# Tuning a nanobody against a bacterial plasmid stabilization protein

An arginine projects from a helix of the target, a bacterial plasmid stabilization protein, and meets acidic side chains of the starting nanobody. Hydrophobic surfaces lie on either side of it. All structures and outcomes described here come from a structure prediction model rather than from measurement, so real binding may differ.

Target sequence: MYNLIVKKSVKKDIEDINRDDLQRIADNIRVLKFNPLPPGVKKIKKGKEFYYRLRQGNFRIGYRFDSTEKLIEIIYVRRRSERTYL

Starting nanobody: QVQLVESGGGLVQAGGSLRLSCAASGSIYRVDIMGWYRQAPGKERELVAAINRIGVTKYADSVKGRFTISRDNAKNTVYLQMNSLKPEDTAVYYCNFEANTDPDLVFYDTPYWGKGTPVTVSS

Numbering is sequential along each chain and follows no antibody scheme. The arginine is target R30, and the binder has an R30 of its own. Each round makes a substitution in the reference, the best binder design so far.

## Round 1: R30H

R30H, in CDR1, weakens predicted binding. The binder's arginine hydrogen-bonds to target Q23, although it sits near the like-charged target R30. The histidine variant cannot be placed reliably, so its contacts offer no explanation.

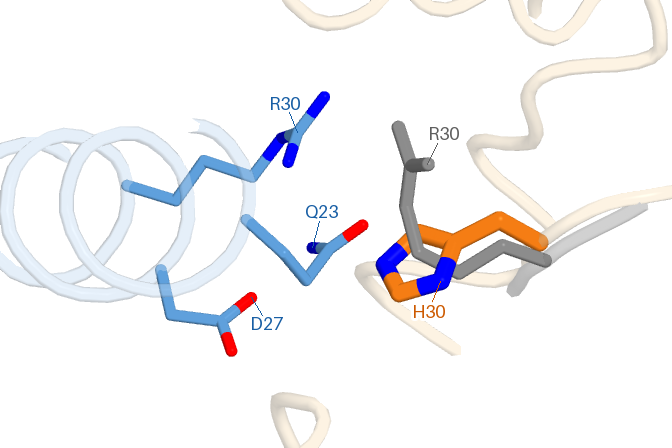
R30H beside target Q23, D27 and R30, with the old side chain gray, the new one orange and target residues blue. In every panel, a dashed line is a polar contact in that particular model; the description keeps to bonds found in a majority of the models.

## Round 2: R53S

With R53S, in CDR2, predicted affinity falls. The arginine forms a salt bridge with target D27 and rests against target Q23. Serine is short and uncharged and probably cannot do either, though the variant's pose is uncertain.

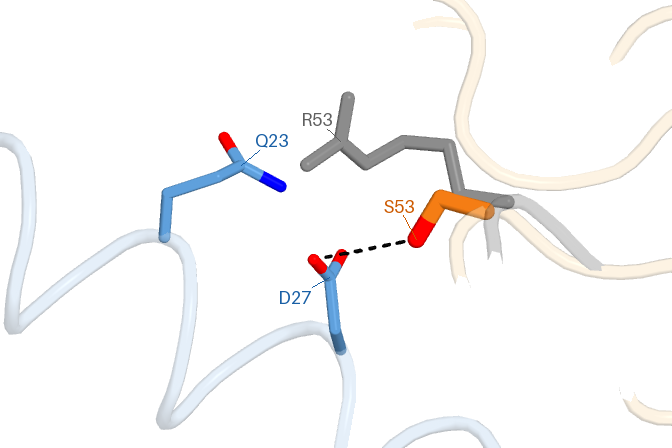
R53S with target Q23 and D27.

## Round 3: Y29A

Y29A, in CDR1, leaves predicted binding about the same. The tyrosine only grazes target R19, and alanine makes no consistent contact. Elsewhere, binder Y108 gains contact with target V6, while binder R53 and I54 lose their packing against target Q23 and D27. The ring seems dispensable, but neutral substitutions are not carried forward.

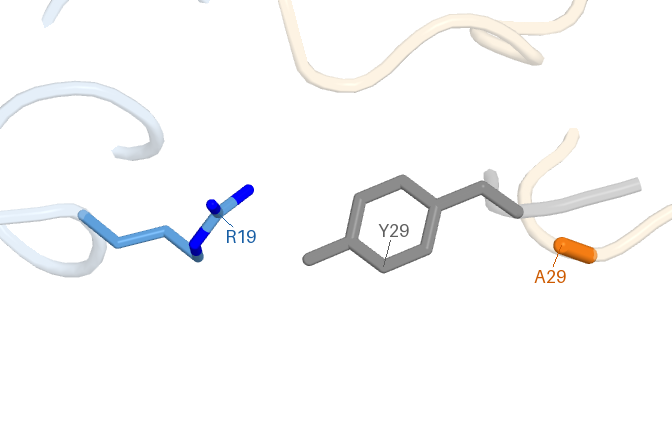
Y29A near target R19.

## Round 4: A50W

A50W, in CDR2, is strongly disfavored by the calculation. The alanine's methyl group fits against target M1 and F34, whereas tryptophan yields no dependable model of the complex. There is probably too little room for so large a ring.

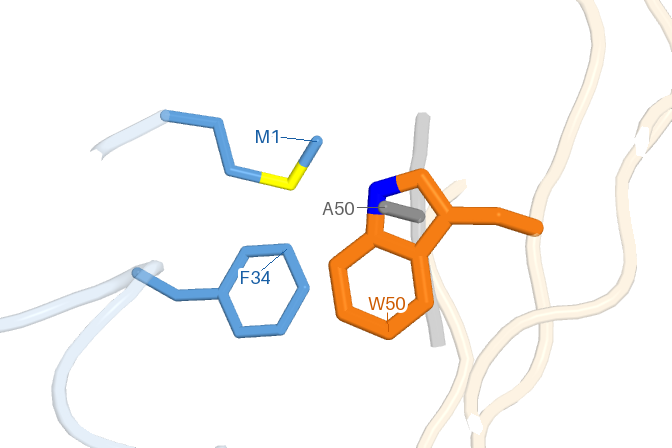
A50W with target M1 and F34.

## Round 5: V106I

Predicted affinity holds steady with V106I, in CDR3. Both residues touch target L22 and make a backbone hydrogen bond to target R30. Isoleucine also reaches target A26, to no evident benefit, so valine stays.

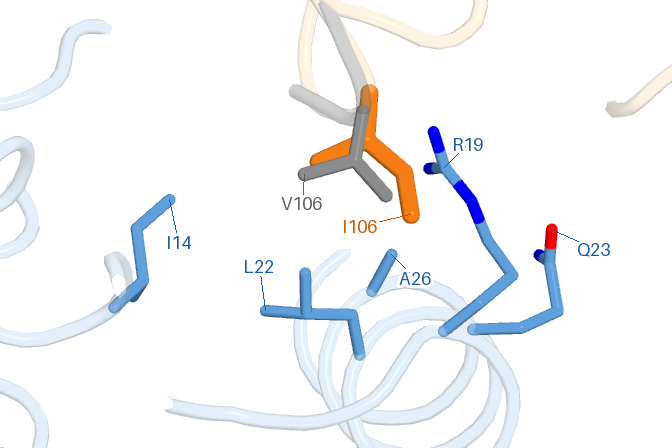
V106I among target I14, R19, L22, Q23 and A26.

## Round 6: R53K

R53K gives a poorer predicted binder. Lysine keeps this CDR2 position positive, yet the model finds no convincing arrangement for the variant. Since serine also does worse, the contacts with target D27 and Q23 may depend on arginine's reach and flat guanidinium group as well as its charge.

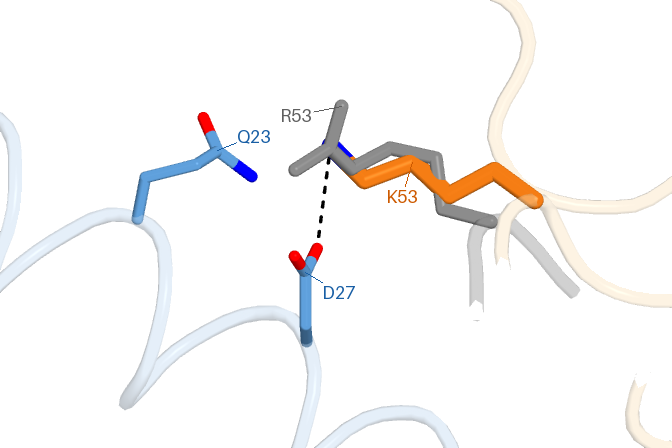
R53K with target Q23 and D27.

## Round 7: D32N

D32N, in CDR1, is predicted to stabilize the complex and becomes the reference. The aspartate forms a salt bridge with target R30 but also lies near the negative target D27. Asparagine gives up the bridge and still leans on the arginine, so relief of repulsion plausibly outweighs the lost attraction.

Other shifts may contribute: the R30 side chains of binder and target are no longer close, and binder R53 and I54 lose their packing against target Q23 and D27.

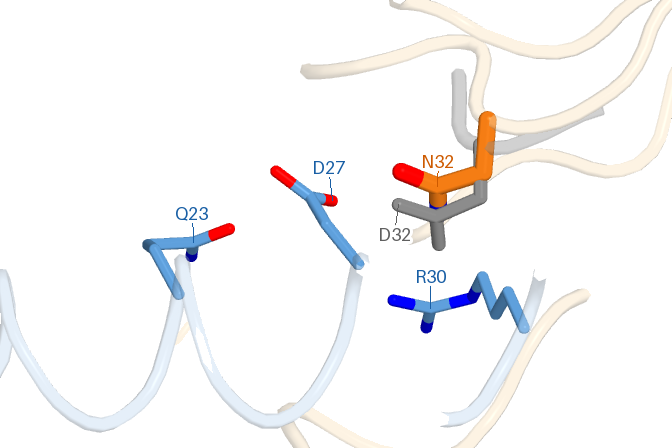
D32N with target Q23, D27 and R30.

## Round 8: N32G

Predicted binding is much weaker with N32G, and the binder's placement becomes uncertain. Glycine has no side chain to lay against target R30 and may also loosen CDR1. Being uncharged is evidently not enough here, and asparagine stays.

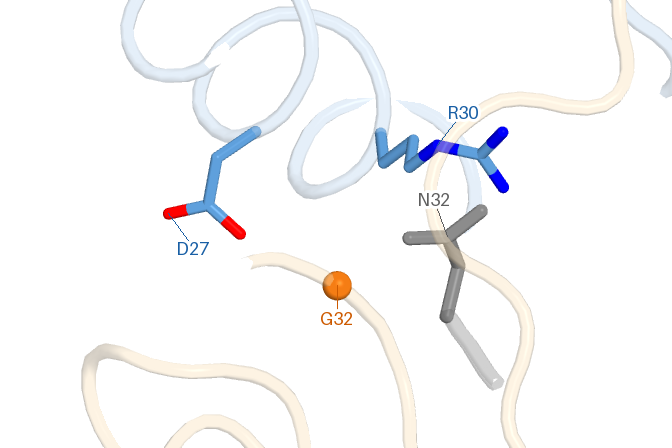
N32G beside target D27 and R30.

## Round 9: I33F

The calculation disfavors I33F, in CDR1. Isoleucine sits against target M1, K33 and F34, and phenylalanine keeps these neighbors while adding target R30. The contacts alone do not explain the decline, though the rigid ring may fit less comfortably than a branched chain.

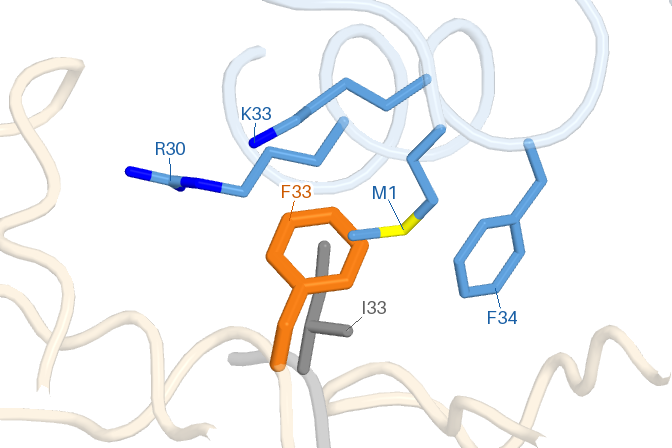
I33F among target M1, R30, K33 and F34.

## Round 10: V56Y

V56Y, in CDR2, makes little difference to predicted affinity. Valine touches target F34, and tyrosine extends to target V31 as well. The position appears to have room for bulk without rewarding it.

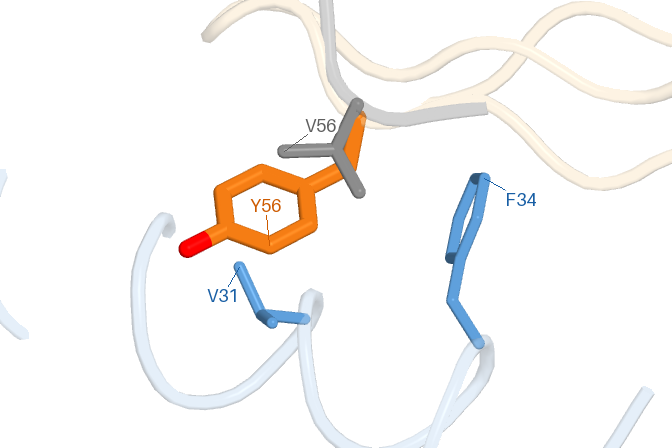
V56Y with target V31 and F34.

## Round 11: T57S

The calculation is indifferent to T57S, in CDR2. Threonine and serine both merely brush target F34, which suggests that the lost methyl group does little at the interface.

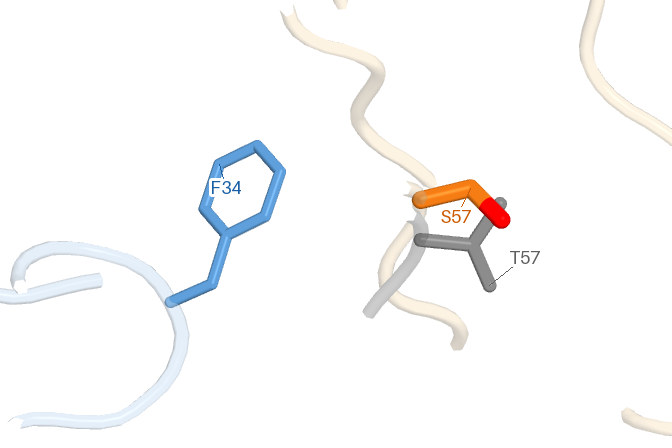
T57S near target F34.

## Round 12: R30K

R30K, in CDR1, gives a comparable predicted binder. Lysine preserves arginine's hydrogen bond and packing with target Q23, as suits another long, positive side chain. Binder R53 and Y108 also settle against target Q23 and V6, respectively, but the reference is unchanged.

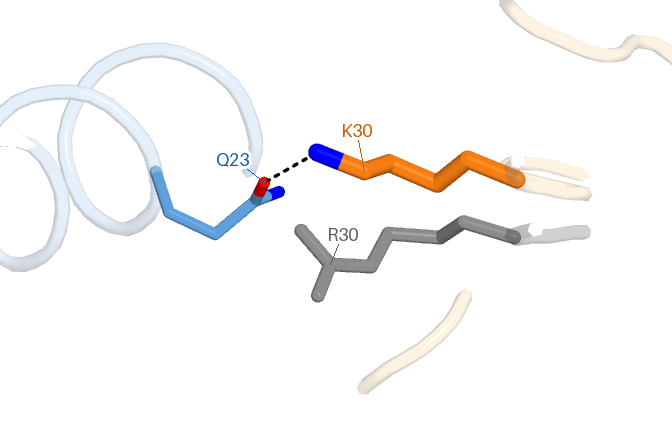
Binder R30K with target Q23.

## Round 13: R30T

With R30T, predicted binding stays roughly level. The shorter threonine loses the hydrogen bond to target Q23 and scarcely reaches it, while binder R53 and I54 regain their packing against target Q23 and D27. Either that bond matters little or the neighbors compensate, so its loss alone is unlikely to explain the earlier histidine result.

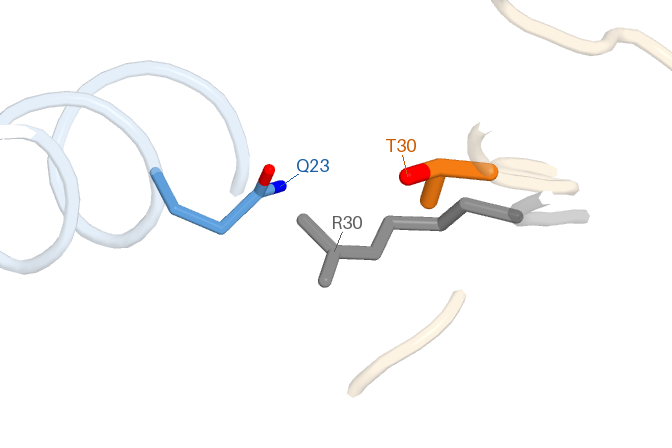
Binder R30T with target Q23.

## Round 14: N52T

Predicted affinity rises sharply with N52T, in CDR2, which joins D32N in the reference. Asparagine contacts target F34, whereas threonine touches both F34 and V31. Its methyl group plausibly suits this hydrophobic patch better than a polar amide does.

The surrounding loop adjusts too. Binder I54 now lies against target D27 and V31, and binder V56 moves from target F34 to V31. The gain may therefore reflect a closer fit of the whole loop around that valine.

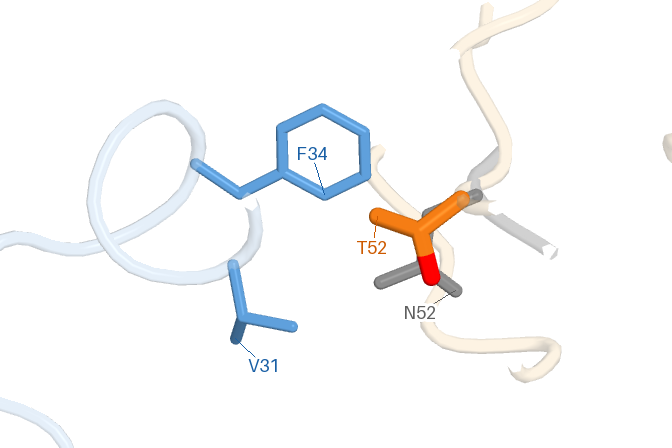
N52T with target V31 and F34.

## Round 15: Y29F

Y29F, in CDR1, has no appreciable effect on predicted binding. In the current reference, the tyrosine hydrogen-bonds to target R19. Phenylalanine lacks the hydroxyl and keeps no lasting contact, which suggests that the bond is worth little, in line with Y29A.

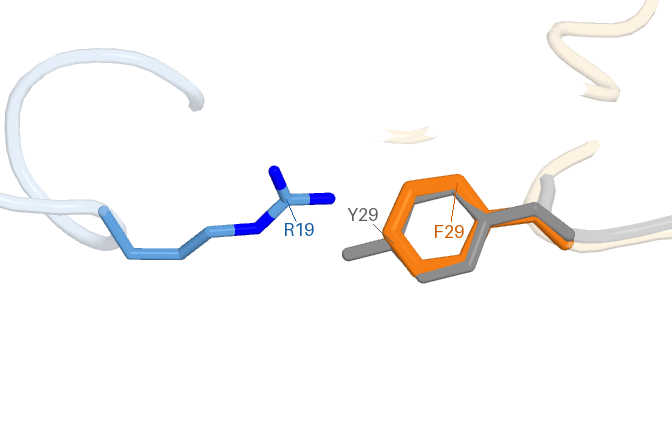
Y29F near target R19.

## Round 16: I54V

I54V, in CDR2, is neither favored nor disfavored by the calculation. The smaller valine still touches target D27 but no longer reaches target V31. Meanwhile, the salt bridge to D27 passes from binder R53 to binder R30, an exchange that may keep the balance even.

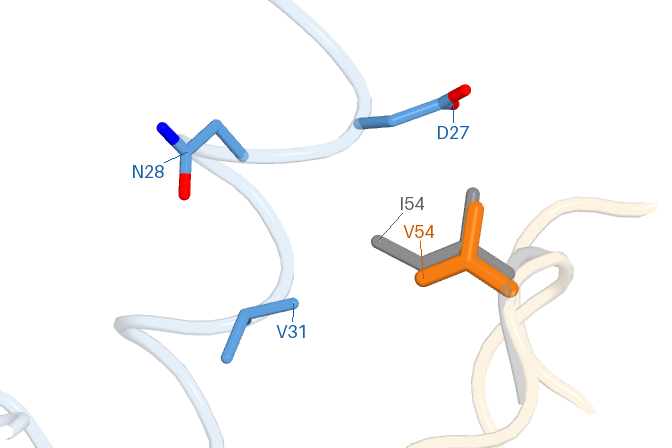
I54V with target D27, N28 and V31.

## Round 17: V106I

V106I, now made alongside D32N and N52T, leaves predicted affinity essentially unchanged. Isoleucine retains the contact with target L22 and the backbone hydrogen bond to target R30, and adds target Q23 and A26. As in round 5, wider contact brings no computed advantage, and valine stays.

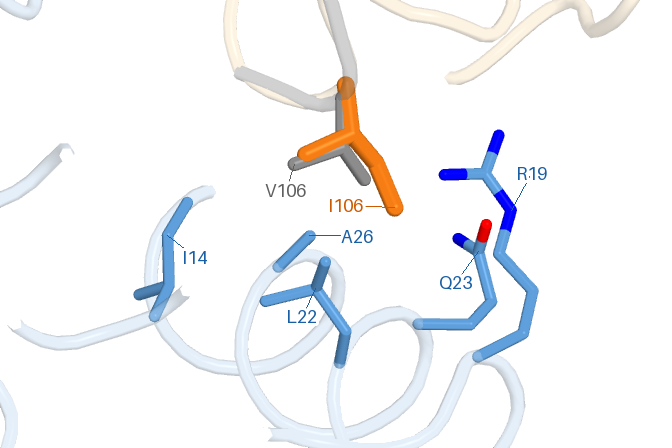
V106I among target I14, R19, L22, Q23 and A26.

## What this target wants from a binder

The best design is the reference from round 14. It carries D32N and N52T and is a far better predicted binder than the starting nanobody, with a confidently modelled interface.

Final nanobody: QVQLVESGGGLVQAGGSLRLSCAASGSIYRVNIMGWYRQAPGKERELVAAITRIGVTKYADSVKGRFTISRDNAKNTVYLQMNSLKPEDTAVYYCNFEANTDPDLVFYDTPYWGKGTPVTVSS

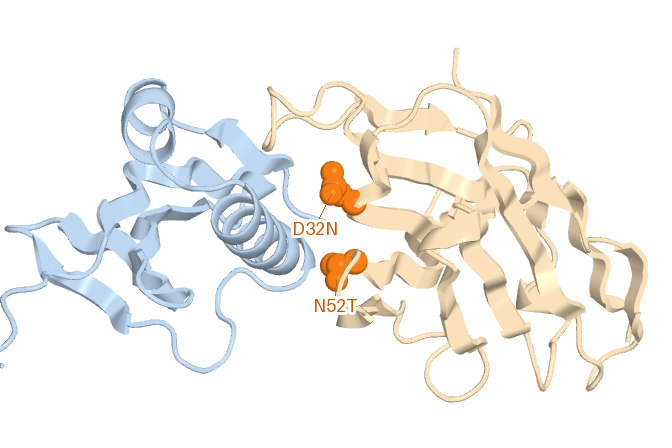
The final complex, with the target pale blue, the binder pale orange and the side chains changed by D32N and N52T as orange spheres.

Around target V31 and F34, the predictions favor compact side chains with nonpolar surface: binder I33, A50 and T52, supported by I54 and V56. Near target D27 and R30, they favor a neutral asparagine at binder position 32 and arginine at 53.

Binder F107 nestles among target V6, I14, A26 and I29, while binder E98 and D109 form salt bridges with target K33 and R30. These contacts appear in both the starting and final models, but no round tests their importance. Binder positions 29, 54, 56, 57 and 106 tolerate the substitutions tried, and position 30 accepts lysine or threonine.

In the binder, the predictions argue against large rings at 33 and 50, histidine at 30, aspartate or glycine at 32, and serine or lysine at 53. Overall, they favor matching the local chemistry at a similar side-chain size over adding bulk to touch more of the target.